# Mutating a minibinder against a Streptomyces sensor histidine kinase

The target was a sensor histidine kinase from Streptomyces, possibly just one domain of it.

Target sequence: MTLPLRDRVALGLAAGLAGSGLALYVRRLRAVARAEAGYLRGLHDTAALSQAAGAPDAVVEQVGRRLAETLALRDWRFEYGSLLGHPARLTQDGEVLVDRRPWDVERRGWPEGEIELRAGANGHYRGRFLVRPTPGTVPSRQVRLVAVTLADQAGAALDAA

Starting minibinder: SRLEDLLDRLEEAAAEAREVFRRIARSDDYSDERKAEIMEKMREEVVDAATTLLELLEDPDATEDEVEEVVDDFPIFVDYYARL

The predicted pose of the binder on its target:
Amino acid sequence: MTLPLRDRVALGLAAGLAGSGLALYVRRLRAVARAEAGYLRGLHDTAALSQAAGAPDAVVEQVGRRLAETLALRDWRFEYGSLLGHPARLTQDGEVLVDRRPWDVERRGWPEGEIELRAGANGHYRGRFLVRPTPGTVPSRQVRLVAVTLADQAGAALDAA
Amino acid sequence: SRLEDLLDRLEEAAAEAREVFRRIARSDDYSDERKAEIMEKMREEVVDAATTLLELLEDPDATEDEVEEVVDDFPIFVDYYARL
Repeated sequence: MTLPLRDRVALGLAAGLAGSGLALYVRRLRAVARAEAGYLRGLHDTAALSQAAGAPDAVVEQVGRRLAETLALRDWRFEYGSLLGHPARLTQDGEVLVDRRPWDVERRGWPEGEIELRAGANGHYRGRFLVRPTPGTVPSRQVRLVAVTLADQAGAALDAA
Repeated sequence: SRLEDLLDRLEEAAAEAREVFRRIARSDDYSDERKAEIMEKMREEVVDAATTLLELLEDPDATEDEVEEVVDDFPIFVDYYARL
């Protein structure tokens, strides 16, 4: 019986980390986060509210409206610079990932929850659209690629500013 | 090996993140209030990435591709704050 993939990954990472010091770095970050969890929870709530209440600039608003039309969205929002969480992601080649694994969107439709479209240009990330499609929509690959192009336009505009 | 390459890249990105933390803290371009906000957002991203990596290490179904994606994302958010 072969070892589960988790054990193989964990053993490989543990072996490599012993020489690099990464495990100590991660443990220090985790210890700091735990020690400050109460305080940071208060700050995180305030920061999240401020971030969510932030107004996108006119180009981001324009692209968001186009995305809403293209993908039949119920709702969308934009976050500058955040990669927090692990939302489903629409990639540059029109594929959908859920928990970092391929999702057959053409057969299953959109996954539940927000879908991430990253916006950046010239190798520099500027932010992401987090969109919620209307239940029951099944996007063609062409529609998904148009959406990716729109997000790239927002990224280019933000990079030029 | 692939694992050694991932660890080298993660270590490099972590070192870069430390330098960005130091640069923001020492900067004259931001008020103390703005510095605190930026550094808190940066800490939040680092904690999220580190937590995700540790969860993947304990997940029996996790793959090297999944670990690599987290390692690849780390320099992306560091670069954002480096250019802020």

Every structure and binding effect here, however plausible, was computed rather than measured.

1. Against the target, the binder mutations E66→D, P75→A and I76→L made for a better predicted binder. The shorter D66 kept the salt bridge to target R101 and also packed against target R100, which binder V70 let go as the pose shifted. L76 still lay against target Y125 but left target L83, and position 75 had no steady contact either way. No single mutation could claim the gain, and all three went into the new incumbent.

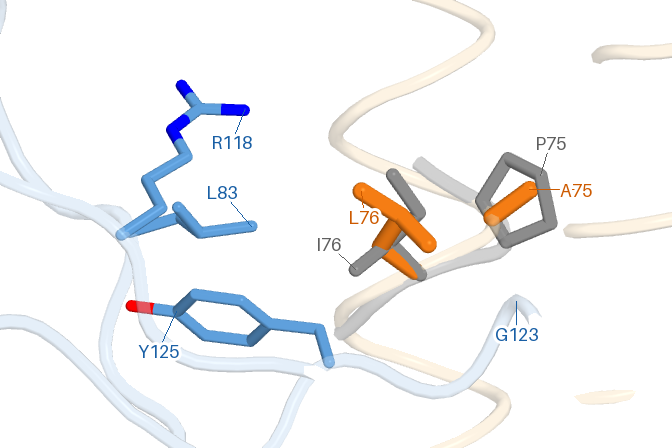
I76→L and P75→A near target L83, R118 and Y125, with old side chains gray, new ones orange and target residues blue. Throughout, dashed lines are the polar contacts of just the one model drawn; a bond that most other predictions lack is treated as absent in the text.

2. With L10→Y, E11→R and D32→E, the modelled complex weakened sharply. None of these positions had been in steady contact with the target. Afterwards only R11 was, packing on target G16 and hydrogen bonding to its backbone, but the binder now sat in a different pose. That rearrangement may have cost more than one hydrogen bond could repay.

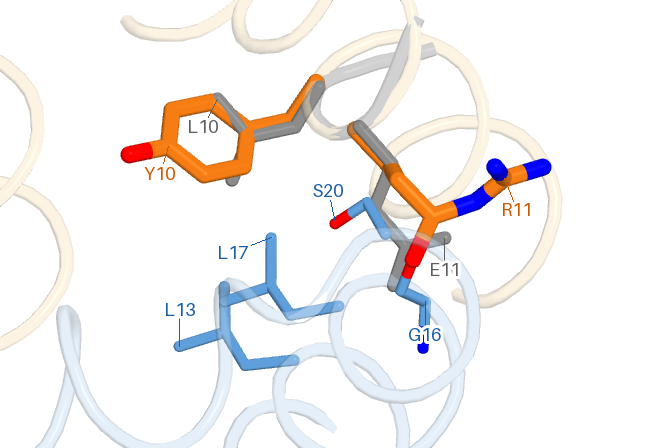
E11→R and L10→Y with target L13, G16, L17 and S20.

3. Predicted binding by the L54→A, F77→Y and D79→L variant trailed the incumbent's by a long way. Binder D79 had hydrogen bonded to target H124, something a leucine side chain cannot do. F77 had only grazed target L83, and L54 had no steady partner. The variant could not be placed reliably on the target, so the cause remained uncertain.

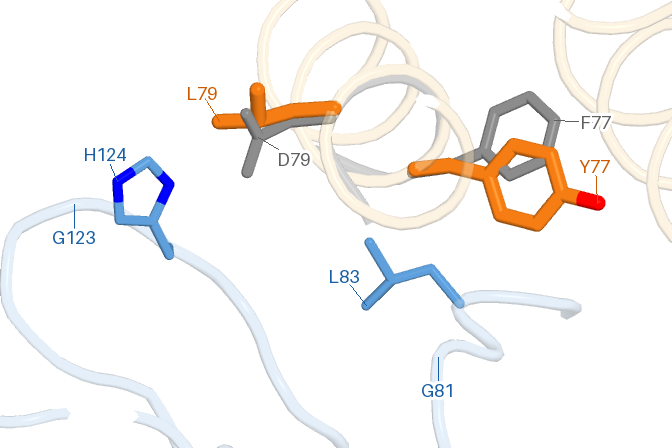
D79→L and F77→Y overlaid near target G81, L83 and H124.

4. When the binder carried E69→D, L76→F and Y80→S, its expected affinity fell steeply. Again no dependable pose emerged. All three mutations altered working contacts on the third helix: E69 had formed a salt bridge with target R100, L76 had packed on target Y125, and Y80 on target G81 and R126. A shorter acid, a bulkier hydrophobe and the loss of a ring could each have spoiled the fit.

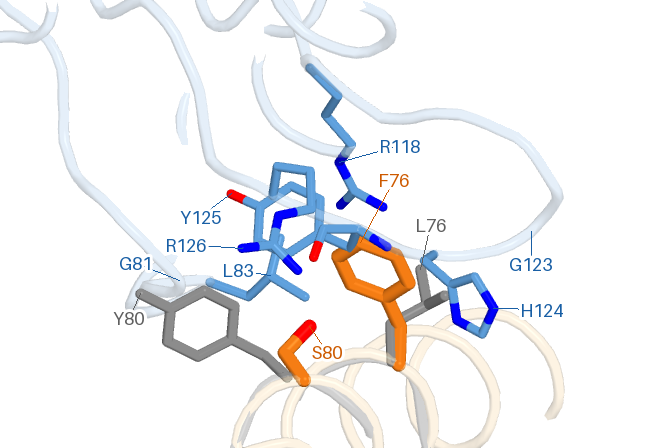
Y80→S and L76→F overlaid near target G81, L83, Y125 and R126.

5. The computed outcome of F21→Y, K35→Y and D66→Y for target engagement was a loss. The pose shifted, and Y21 found a new contact with target R28 while Y35 found none. Y66 still packed on target R100, but offered target R101 a hydrogen bond in place of a salt bridge. Giving up a negative charge beside two arginines was a plausible cost.

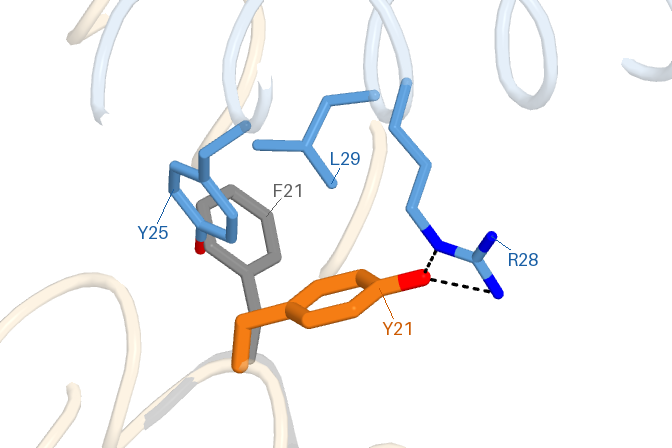
F21→Y with target Y25, R28 and L29.

6. Against the target, F77→V alone made for a far better predicted binder. The phenylalanine on the third helix had merely brushed target L83, whereas the valine packed against it, and binder E45 gave up its own packing on that leucine. A compact, branched hydrophobe apparently suited this spot better than a large ring. V77 joined the incumbent, and this time the credit belonged to one mutation.

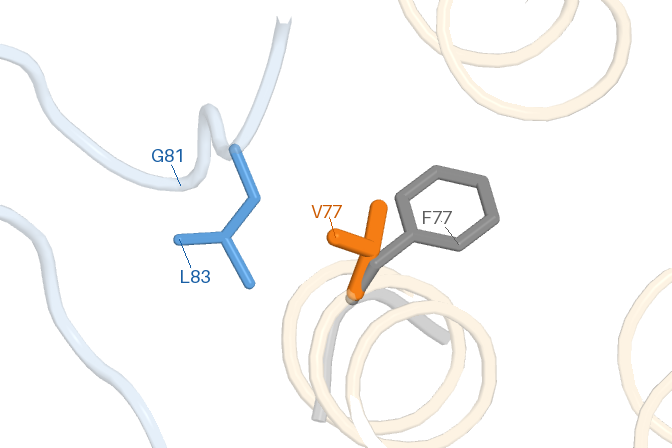
F77→V beside target G81 and L83.

7. With D61→G, the modelled complex stayed about as strong as before. This loop residue had hydrogen bonded to target R101 through its backbone, and the glycine made only glancing contact. A salt bridge between binder E40 and target R30 also disappeared. Neither interaction seemed to matter much, and the incumbent kept D61.

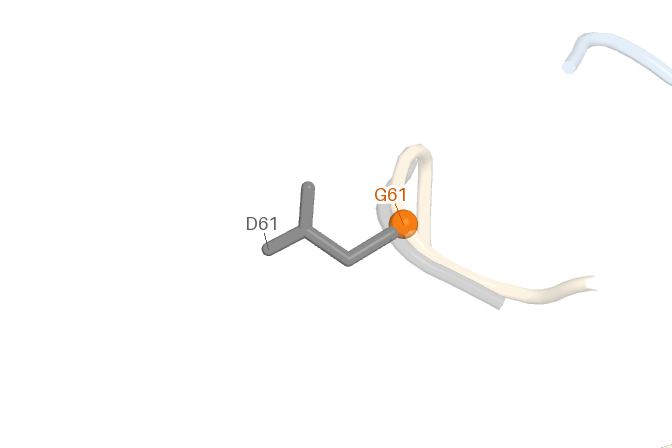
D61→G, with no target residue close enough to draw.

8. Predicted binding by the D32→E, Y80→N and R83→L variant fell far short of the incumbent's. Binder Y80 had packed on target Y80, G81 and R126, a surface the small asparagine hardly reached. Binder R83 had hydrogen bonded to target H124 and paired with target D159. Leucine lost both, which probably outweighed any relief from removing a positive charge near target R126. The pose shifted, and position 32 stayed out of steady contact.

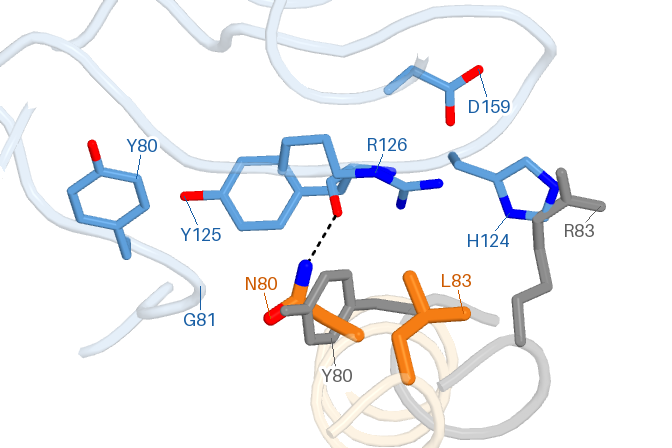
Y80→N and R83→L with target Y80, G81, H124, R126 and D159.

9. When the binder carried L10→Y, E16→F and D48→H, its expected affinity rose. Unlike the leucine, Y10 packed on target V9 and G12 and hydrogen bonded to the backbone of target L13. H48 kept the aspartate's packing on target L84 and added packing and a hydrogen bond to the backbone of target G85. F16 had no steady partner. In the shifted pose, binder L7, E11 and A14 also engaged target L5, R8 and G12 respectively, though binder F21 left target L22. This candidate became the incumbent. L10→Y had also been in candidate 2, so its value probably depended on the surrounding sequence and pose.

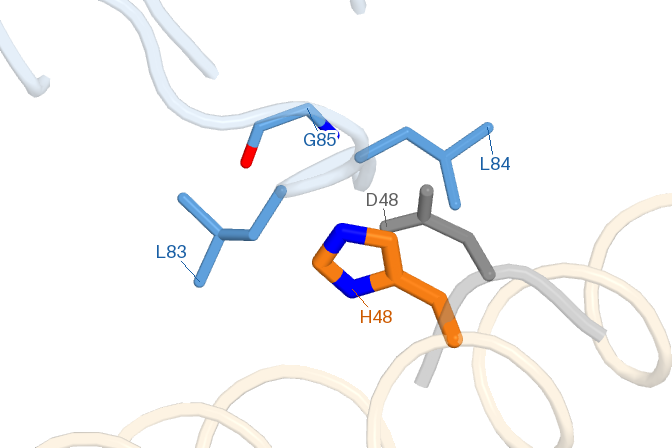
D48→H beside target L83, L84 and G85.

10. The computed outcome of E12→A for target engagement was essentially no change. Neither side chain at this first-helix position made steady contact with the target, so the charge appeared dispensable. The incumbent stayed as it was.

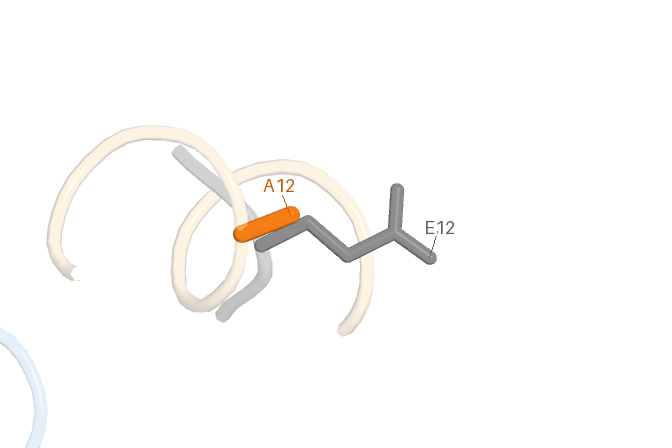
E12→A, with no target residue near enough to show.

11. Against the target, D8→A, K41→E and V70→S made for a worse predicted binder. Alanine removed the salt bridge from binder D8 to target R8. Position 41 had no steady contact, and V70 had only skimmed target R100. As the pose shifted, binder Y10 lost its hold on target V9 and L13. New packing by binder L54, L56 and L57 seemingly did not make up for the loosened first helix.

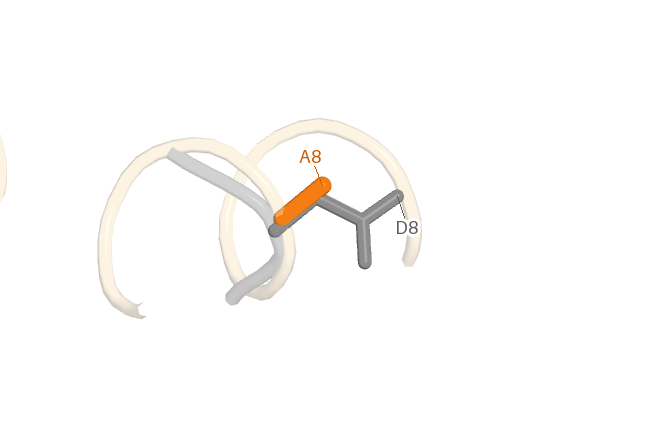
D8→A, with no target residue within drawing range.

12. With Y10→N, L56→Y and L76→Y, the modelled complex weakened greatly. Both new tyrosines added contacts: Y56 packed on and hydrogen bonded to target R100, and Y76 touched target H124 as well as Y125. But N10 kept none of its predecessor's contacts, and in the shifted pose binder E11, A14 and R18 lost partners too. Local gains apparently could not offset the losses along the first helix.

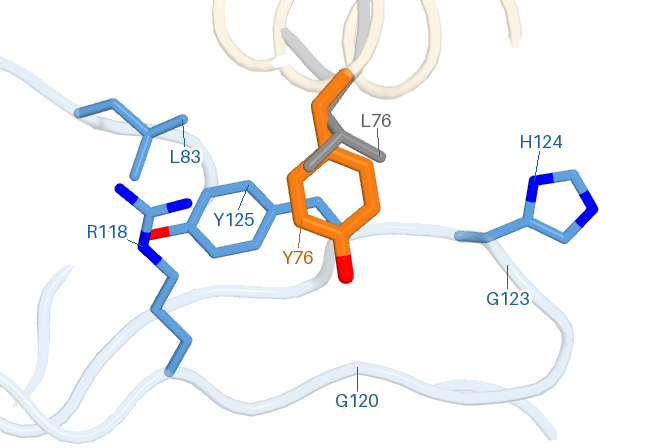
L76→Y with target L83, R118, H124 and Y125.

13. Predicted binding by the Y10→F, E33→R and L56→N variant trailed the incumbent's. Lacking the hydroxyl, F10 made no hydrogen bond to target L13 and packed on target L22 in a shifted pose. Reversing the charge at binder position 33 removed salt bridges to target R34 and R41, while position 56 remained barely in touch with target R100. Binder L7 and D8 also lost target R8. Either of the first two mutations could explain the decline.

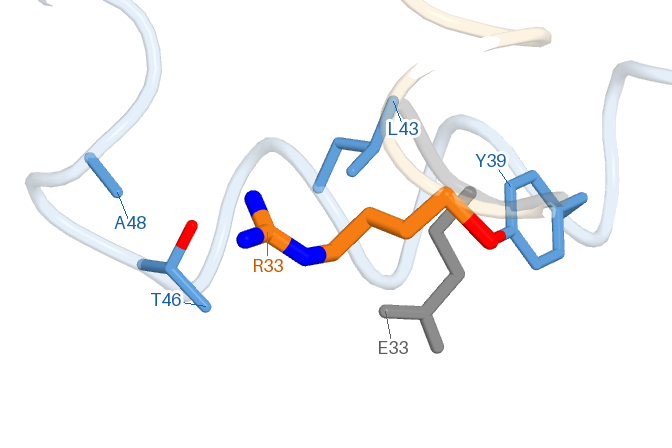
E33→R with target Y39, L43, T46 and A48.

14. When the binder carried E4→D, E11→K and L54→V, its expected affinity dropped a long way. Lysine replaced an acid that had paired with target R8, and the neighbouring salt bridge from binder D8 vanished as the pose shifted. V54 lost the leucine's packing on target R6 and V9, and D4 lost contacts that had been faint anyway. Bringing a positive charge toward this arginine-bearing target helix was one likely problem.

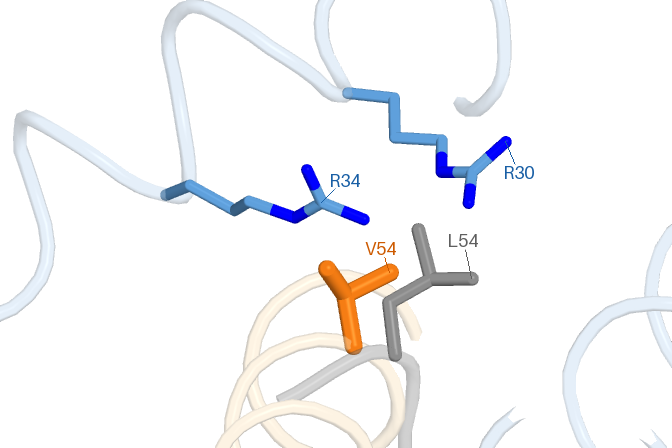
L54→V with target R30 and R34.

15. The computed outcome of E12→A, E44→A and V70→S for target engagement was little change. Binder position 44 traded target L84 for target L43, and neither A12 nor S70 had a steady partner. The shifted pose cost binder L7 and D8 their contacts with target R8, but added others, including a salt bridge from binder R43 to target E36. These may have balanced out, and the result suggested that V70→S need not have caused the loss in candidate 11. The incumbent stood.

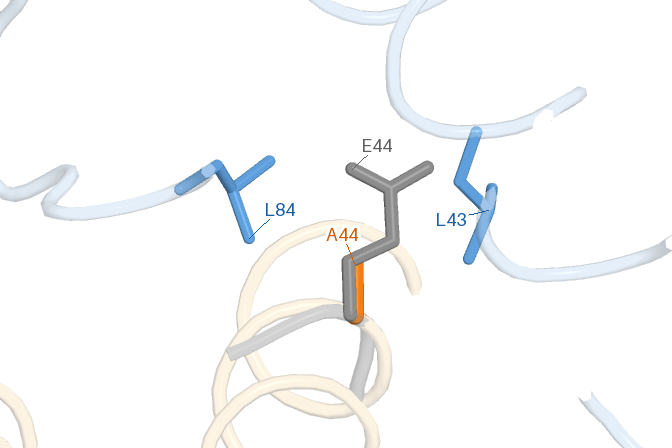
E44→A with target L43 and L84.

16. Against the target, F21→Y, H48→F and L54→R made for a roughly unchanged predicted binder. F48 packed on target L84, G85 and H86 but lacked the histidine's hydrogen bond. Y21 lost the packing on target G16, G19 and S20, and R54 lost that on target R6 and V9. The binder adopted a different pose, and these contacts did not explain why it held up. None of the mutations was kept.

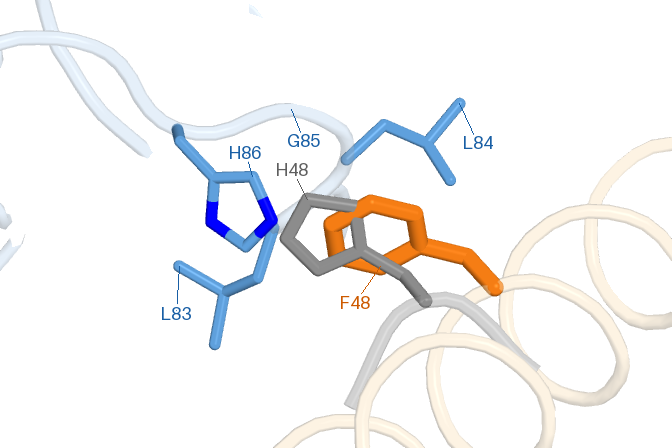
H48→F beside target L83, L84, G85 and H86.

The best design overall was candidate 9, which carried L10→Y, E16→F, D48→H, E66→D, P75→A, I76→L and F77→V. Its interface was modelled with confidence, and it was predicted to bind far better than the starting design.

Final sequence: SRLEDLLDRYEEAAAFAREVFRRIARSDDYSDERKAEIMEKMREEVVHAATTLLELLEDPDATEDDVEEVVDDFALVVDYYARL

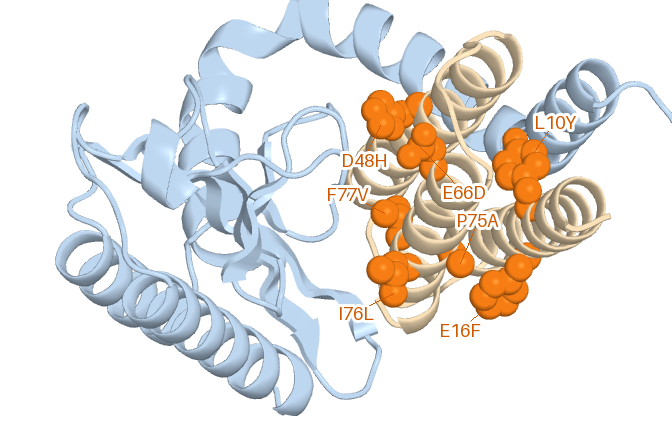
The final complex, with the target pale blue, the binder pale orange and the mutated side chains as orange spheres.

So what did this target want? Most clearly, the predictions favored a compact hydrophobe at binder position 77, against target L83. Around it they favored leucine at 76 on target Y125, tyrosine at 80 over target G81 and R126, and polar partners at 79 and 83 for target H124 and D159. Histidine at 48 suited the target's L84 and G85, though a variant with phenylalanine did about as well.

On the binder's first helix, the predictions favored tyrosine at 10, with a ring to cover target V9 and G12 and a hydroxyl that could reach the L13 backbone. The target's many arginines were best met with acids: binder positions 8 and 11 for R8, 33 for R34 and R41, 66 for R101, and 69 for R89 and R100. Binder positions 12 and 61 tolerated smaller residues.

The predictions argued against positive charges at binder positions 11 and 33, aromatic rings at 76 and 77, and small polar residues at 10 and 80. Apart from phenylalanine at 77, these were only tested alongside other mutations, so they remained inferences about what to avoid.